# Nanobody design against regulatory protein SoxS

The target is regulatory protein SoxS: MAVSRAGALVAGVAALLASGAATAETGAGAGKLRLLMVEQPGCEWCAAWDAAVGPAYPLTEEGRAAPLERVDILAVRGLALDLDRPARYTPTFILLRGDAELGRIEGYPGEDFFWGLLGRMLEEAGAR

The starting nanobody, numbered sequentially like the target: EVQLVESGGGLVKPGGSLRLSCAASGFTFSISTMAWFRQAPGKEREFVSAILRDGITYYADSVKGRFTISRDNAKNSLYLQMNSLRAEDTAVYYCAAHRRGSFSFFDFAADVWGQGTLVTVSS

Modelled complex:
Amino acid sequence: MAVSRAGALVAGVAALLASGAATAETGAGAGKLRLLMVEQPGCEWCAAWDAAVGPAYPLTEEGRAAPLERVDILAVRGLALDLDRPARYTPTFILLRGDAELGRIEGYPGEDFFWGLLGRMLEEAGAR
Amino acid sequence: EVQLVESGGGLVKPGGSLRLSCAASGFTFSISTMAWFRQAPGKEREFVSAILRDGITYYADSVKGRFTISRDNAKNSLYLQMNSLRAEDTAVYYCAAHRRGSFSFFDFAADVWGQGTLVTVSS
């Protein structure tokens, strides 16, 4: 029991450092995808997406390929993104590589349709 | 050269049926998301229905259960079967194509639009 500290500390520290290093190396921004959800308070279609898709999203291949980020529609301009056009509707889902828009879904077209559209956008981005 | 041409519109009594067709040319129809929109006099253009390349469909609540969207990739054609028509279905109906994965209920993302076909539902 007495020297188990050294083994646990070394193993724990080594594992954390390896994990952190791997995360930092894979997180380089040039190829990183993310899905930006433009939302606002009181948006019924946003709430519908949150209920139907939100809980599952981070557990899917799509969600791991393009992690979800949320932004209030009034704050989008402050992000200095390279958008094809302003975000004028909620929800709007914008697939980004770095700050550049690759495509978007304006509105919430139901669960199956959302996955089909996102899958097509990811395929075009080379992530599938 | 890229075109969508709607047909099949006309005058019909309430409760009647019409089948709209949309012939596509100049692009790869089979991988495109296809949609119908409509615009009633004095109103904004509104979403009616869409169909993915995989056959997954979506309908506006106002037409669900009455309208059926379908596609024939071999004929590069999109269809809208409209049953149980009502006066509020009176509009110009537009075929739209999204050749990329982007999509909008608000028609900003559509790459190609047809010129429209008029449907009038009247006694």

Every structure and binding outcome here is a prediction from a modelled interface, not a measurement.

## Round 1

Problem: Should I prioritize R100P in CDR3 when choosing which binders to make?

Solution: No, deprioritize it; predicted binding falls sharply. Binder R100 hydrogen-bonds to the backbone of target L102, whereas the proline variant cannot be placed reliably. Proline lacks the donor groups and restricts the loop's shape, and either could matter. The starting nanobody remains the current lead.

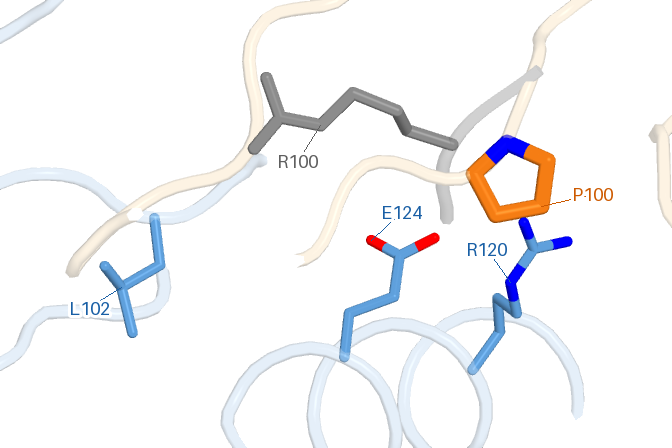
R100P overlaid on the earlier pose, with the old side chain gray, the new one orange and target L102, R120 and E124 blue. Each close-up shows one of several predicted models, with close polar atoms joined by dashes; a bond that most other predictions lack is treated as absent in the text.

## Round 2

Problem: If Y58L/F105H were the only difference from the current lead, would binding remain the same?

Solution: No, it is predicted to decrease greatly. Binder Y58 in CDR2 rests against target P109 and F113, while binder F105 in CDR3 covers target G107 and P109. The variant has no dependable pose. Smaller or more polar side chains may cover this patch poorly, but neither substitution can be blamed alone.

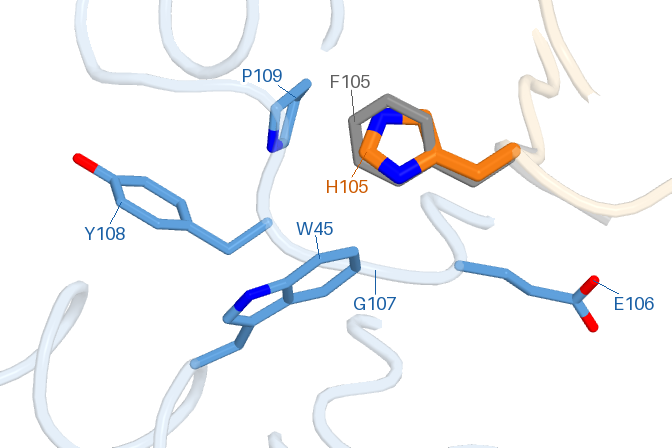
F105H beside target E106, G107 and P109.

## Round 3

Problem: True or false: R53S in CDR2 would boost affinity for the target.

Solution: False; predicted affinity goes far down. Binder R53 forms a salt bridge with target E123, despite lying near the positive target R120. Serine removes that repulsion but also the bridge, and only grazes R120. Binder I56 also loses contact with target D112, and binder R99 its backbone hydrogen bond to R120, so the bridge may steady a wider area.

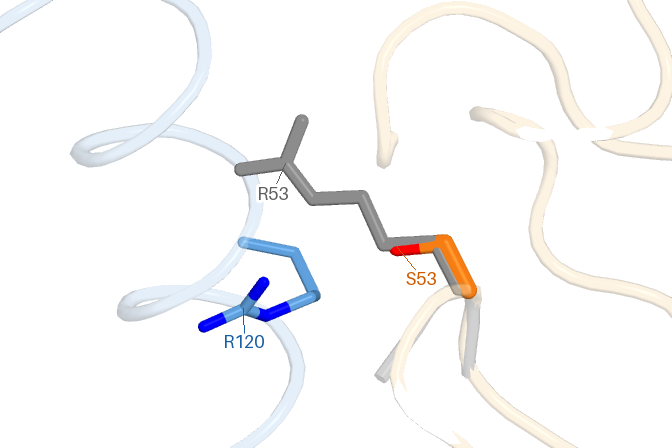
R53S near target R120, with the old binder overlaid on the new pose.

## Round 4

Problem: Does A109G in CDR3 make a better, worse or equivalent binder?

Solution: About equivalent, by prediction. Alanine and glycine both make only marginal contact with target R85, so the methyl group probably contributes little. The current lead keeps A109.

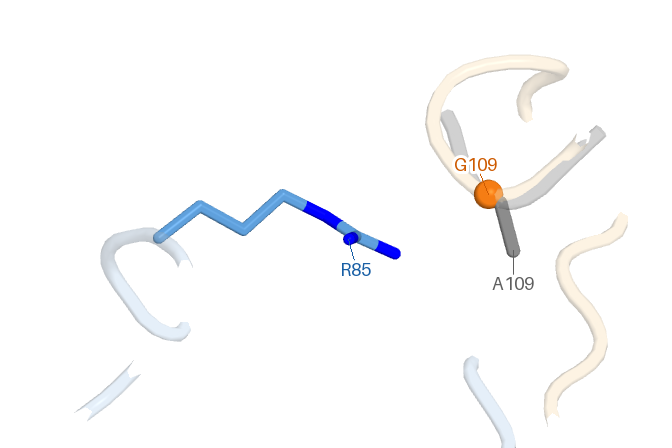
A109G beside target R85.

## Round 5

Problem: How does F105K/F106M change binding?

Solution: It severely erodes predicted binding. Between them, these CDR3 phenylalanines cover target Y89, E106, G107 and P109, and the backbone of F105 pairs with that of E106. The variant's placement is uncertain. A charged lysine may suit the surface around P109 badly, though losing the second ring could also contribute.

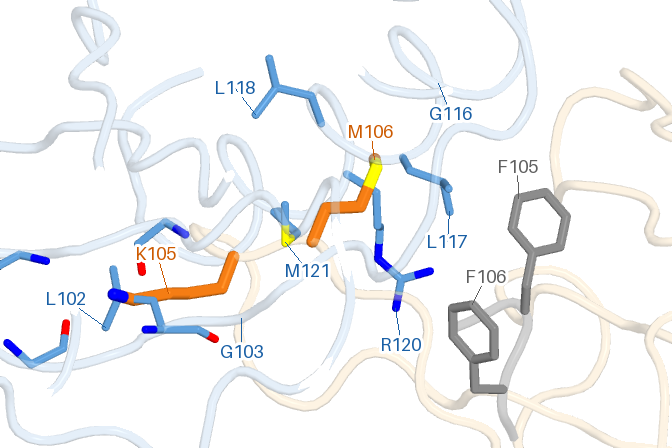
F105K/F106M overlaid on the earlier pose, with target L102, L117, R120 and M121.

## Round 6

Problem: Would you expect Y58M to destabilise the complex?

Solution: No, predicted stability stays about the same. Methionine lies against target P109 and F113 as tyrosine does, and binder D107 gains contact with target Y89. A long nonpolar side chain can apparently stand in for the ring. With no clear gain, Y58 stays.

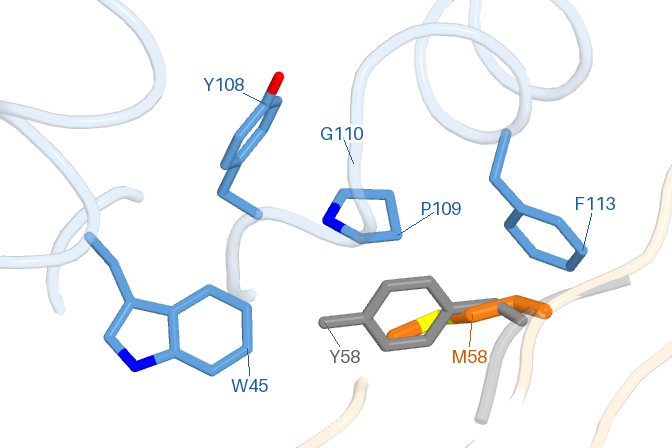
Y58M beside target P109, G110 and F113.

## Round 7

Problem: Should I prioritize T57Q in CDR2?

Solution: No particular reason to; predicted binding is essentially unchanged. Both threonine and glutamine merely brush target F113, which probably explains why the longer side chain makes little difference. The substitution is set aside.

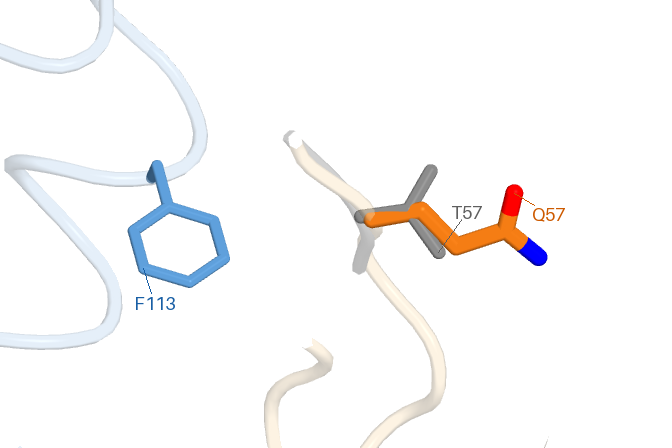
T57Q near target F113.

## Round 8

Problem: If G101D in CDR3 were the only difference, would binding remain the same?

Solution: No, it is expected to drop steeply. The backbone of binder G101 hydrogen-bonds to target E124, and no trustworthy pose emerges with aspartate. A negative charge beside E124 may be repelled, or the loop may need glycine's small size and flexibility.

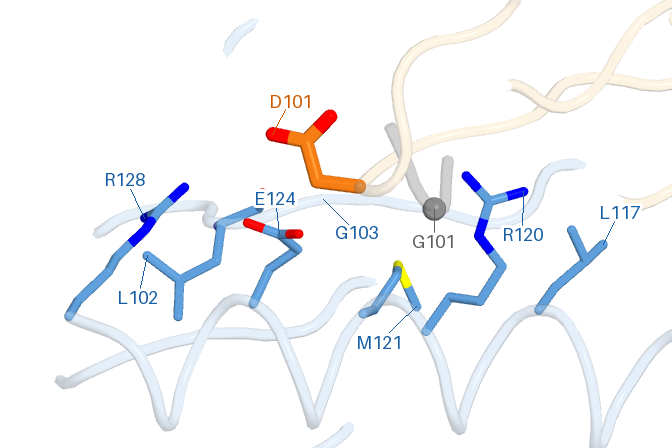
G101D among target L102, R120, M121 and E124.

## Round 9

Problem: True or false: F106Y/F108D in CDR3 would boost affinity.

Solution: True, predicted affinity goes up, and this becomes the current lead. Binder Y106 keeps the ring's contacts with target Y89 and E106, though not G107. Binder position 108 trades packing against target R85 for a salt bridge with target R88.

Aspartate also sits near the negative target E106, and binder G101 loses its hydrogen bond to target E124. A polar residue may nonetheless suit this arginine-rich patch better than phenylalanine, but the gain belongs to the pair of substitutions.

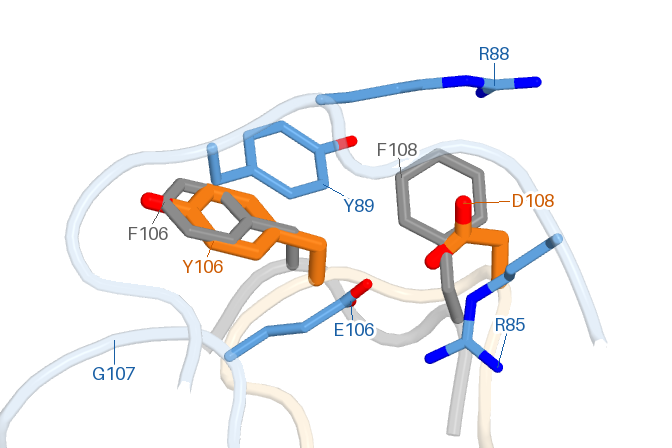
F106Y/F108D beside target R85, R88, Y89 and E106.

## Round 10

Problem: Does T33I in CDR1 make a better, worse or equivalent binder?

Solution: A worse binder, by prediction. Threonine lightly touches target F113 and L117, and isoleucine just as lightly touches target L117 and R120. Binder G101 even regains its hydrogen bond to target E124, so the contacts do not explain the decline.

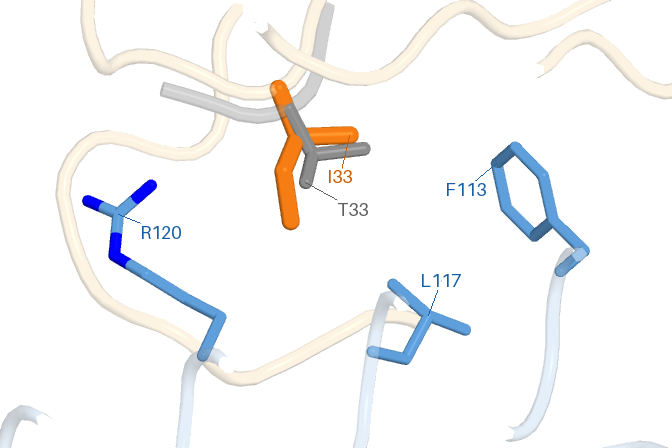
T33I near target F113, L117 and R120.

## Round 11

Problem: Briefly, how does I56G/S102T change binding?

Solution: It greatly erodes modelled binding. Binder I56 in CDR2 presses against target D112 and F113, while glycine hardly reaches F113. In CDR3, threonine preserves serine's hydrogen bond to the backbone of target R104, and binder F105 gains contact with target Y108. Lost isoleucine packing is a plausible cause, although the substitutions are not tested separately.

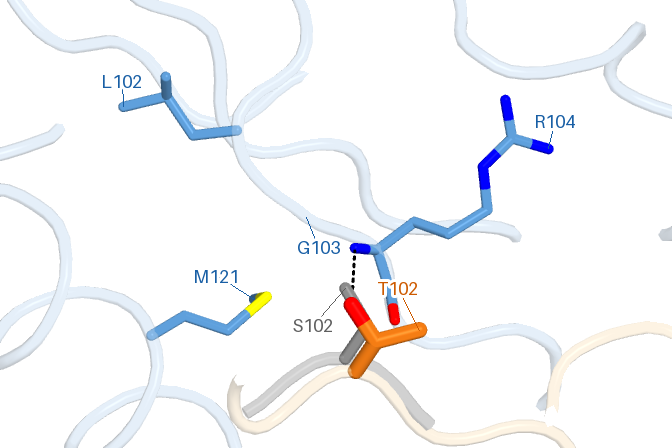
S102T beside target L102, G103, R104 and M121.

## Round 12

Problem: Would you expect D108N to destabilise the complex?

Solution: No, computed stability is about level. The salt bridge to target R88 disappears, along with the repulsion from target E106. Asparagine instead lies against target R85 and hydrogen-bonds to it, which suggests that a negative charge is optional here. The current lead retains D108.

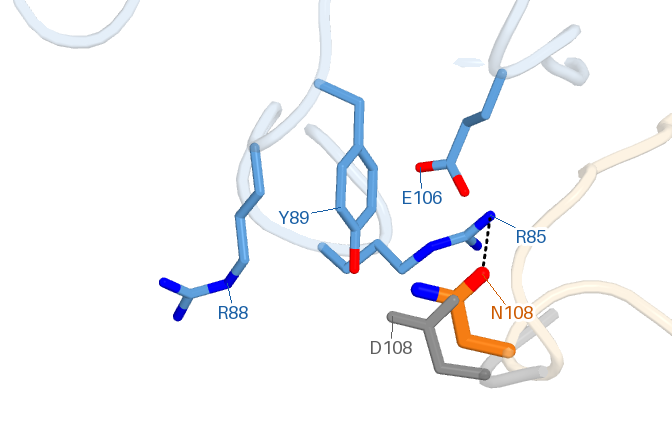
D108N among target R85, R88, Y89 and E106.

## Round 13

Problem: Should I prioritize T33A?

Solution: No, deprioritize it; predicted binding falls a long way. Threonine's faint contacts with target F113 and L117 give way to no consistent contact, a small change for so large a loss. Since the bigger isoleucine also does worse, threonine's particular size or its hydroxyl may help organise the nearby loops.

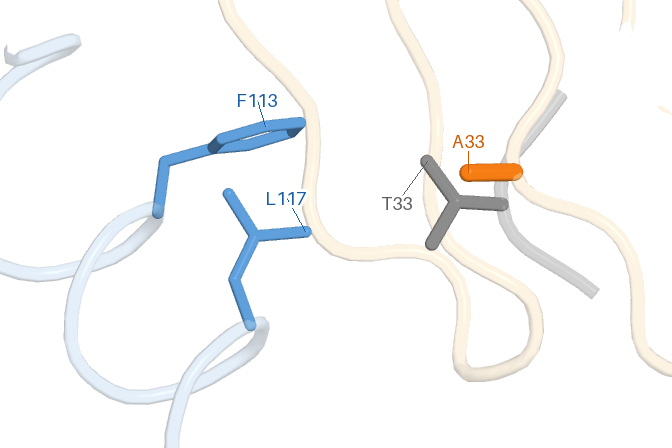
T33A near target F113 and L117.

## Round 14

Problem: If F105L were the only difference from the current lead, would binding remain the same?

Solution: No, it is predicted to increase greatly, and the variant becomes the current lead. Leucine keeps the backbone pairing with target E106 and the packing against target G107 and P109, while binder T33 now settles against target F113.

A smaller, still nonpolar side chain may let the nanobody seat more snugly. That would fit the poor results with the more polar histidine and lysine, although each comes with a second substitution.

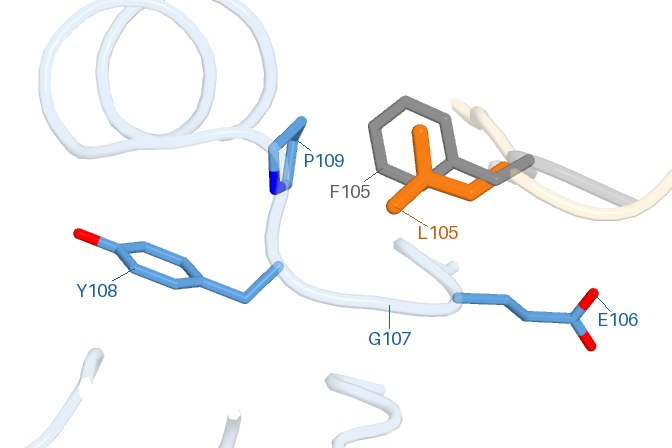
F105L beside target E106, G107, Y108 and P109.

## Round 15

Problem: True or false: S32D/F103Q would boost affinity.

Solution: False; predicted affinity plunges, and no reliable pose is found. Binder S32 in CDR1 only skims target R120. Binder F103 in CDR3, however, pairs its backbone with target R104 and E106 and sets its ring against target F113 and L117. Polar glutamine probably fills this hydrophobic site poorly, though S32D may share the blame.

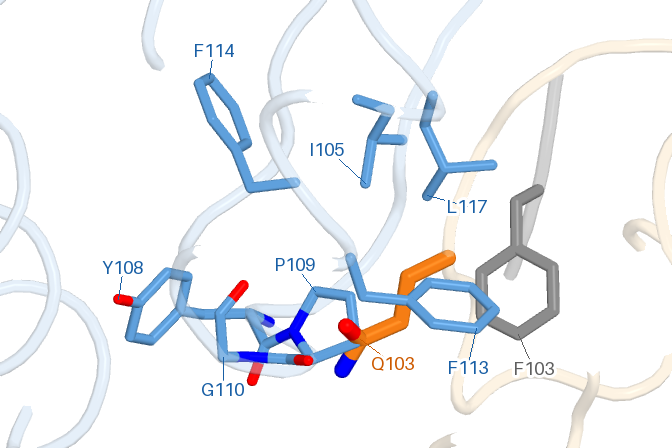
F103Q overlaid on the earlier pose, near target I105, F113 and L117.

## Round 16

Problem: Does Y58H/Y106F make a better, worse or equivalent binder?

Solution: Roughly equivalent, as modelled. Histidine keeps tyrosine's contacts with target P109 and F113 and adds a hydrogen bond to the P109 backbone. At binder position 106, either ring meets target Y89 and E106. The hydroxyl there seems dispensable, unless the two substitutions offset each other. Neither is carried forward.

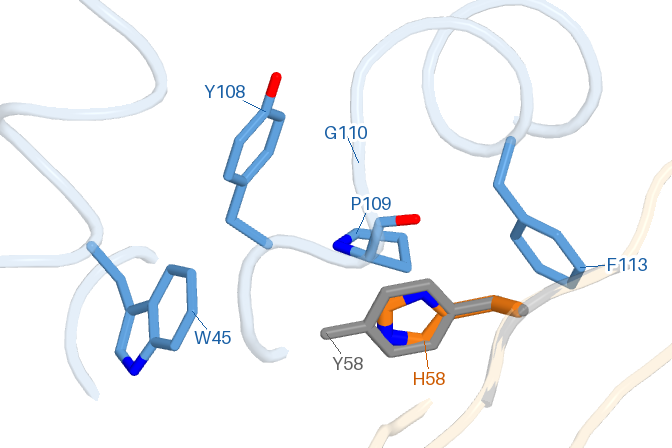
Y58H beside target P109, G110 and F113.

## Round 17

Problem: In short, how does R53Y/F103V change binding?

Solution: It erodes predicted binding heavily, leaving the pose uncertain. Tyrosine cannot reproduce the salt bridge from binder R53 to target E123, and valine may be too short to replace binder F103 against target F113 and L117. Either loss could account for the result.

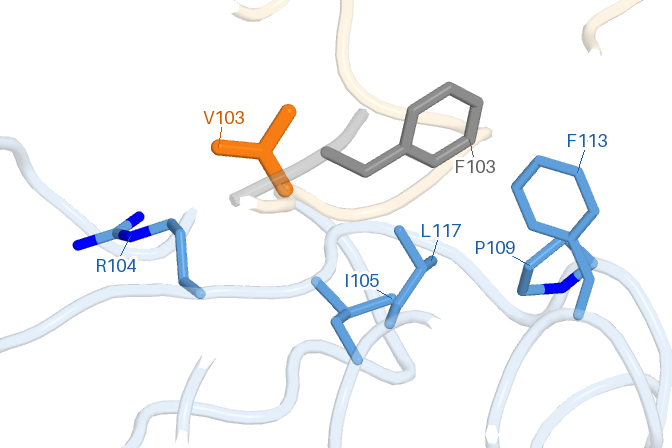
F103V overlaid on the earlier pose, near target R104, F113 and L117.

## Round 18

Problem: Would you expect A50V/R99K to destabilise the complex?

Solution: Yes, it is predicted to be strongly destabilised. In CDR2, valine contacts target F113 as alanine does, but binder T33 loses its packing there, perhaps through crowding. In CDR3, the backbone hydrogen bond from R99 to target R120 vanishes, and lysine makes no lasting contact. The two effects cannot be separated, and the current lead stands.

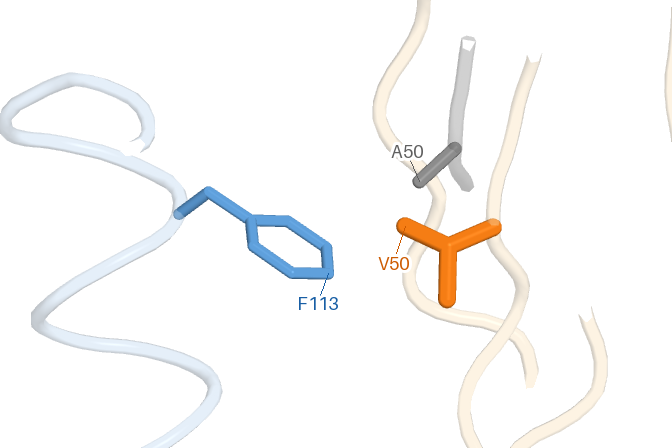
A50V beside target F113.

## What SoxS wants from a binder

The best design carries F105L/F106Y/F108D and is predicted, with a confidently modelled interface, to bind far better than the starting nanobody.

Its sequence is: EVQLVESGGGLVKPGGSLRLSCAASGFTFSISTMAWFRQAPGKEREFVSAILRDGITYYADSVKGRFTISRDNAKNSLYLQMNSLRAEDTAVYYCAAHRRGSFSLYDDAADVWGQGTLVTVSS

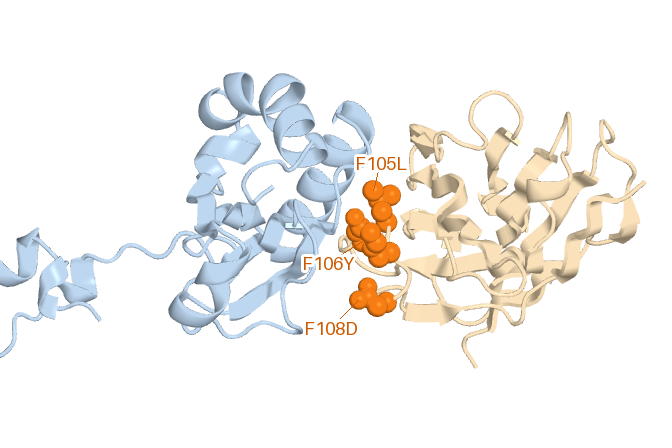
The final complex, with the target pale blue, the binder pale orange and the F105L/F106Y/F108D side chains as orange spheres.

The predictions favor a CDR3 that pairs its backbone, at binder positions 103 and 105, with the target strand at R104 and E106. They favor keeping phenylalanine at binder position 103, with leucine at 105, an aromatic ring at 106 against target Y89, and aspartate or asparagine at 108 near target R85 and R88.

They also favor close packing around target F113, supplied by binder T33, A50, L52, I56, Y58 and F103. Position 58 accepts methionine and, in a paired substitution, histidine, whereas position 33 prefers threonine to both alanine and isoleucine. Farther along the target helix, the favored arrangement keeps binder R53 bridged to target E123 and binder R99, R100 and G101 facing target R120 and E124.

The predictions argue against removing the binder's charge at 53, or placing proline at 100 or aspartate at 101. Less certainly, because the evidence comes from paired substitutions, they disfavor shrinking binder I56 or F103, putting polar side chains at 103 or 105, and combining A50V with R99K.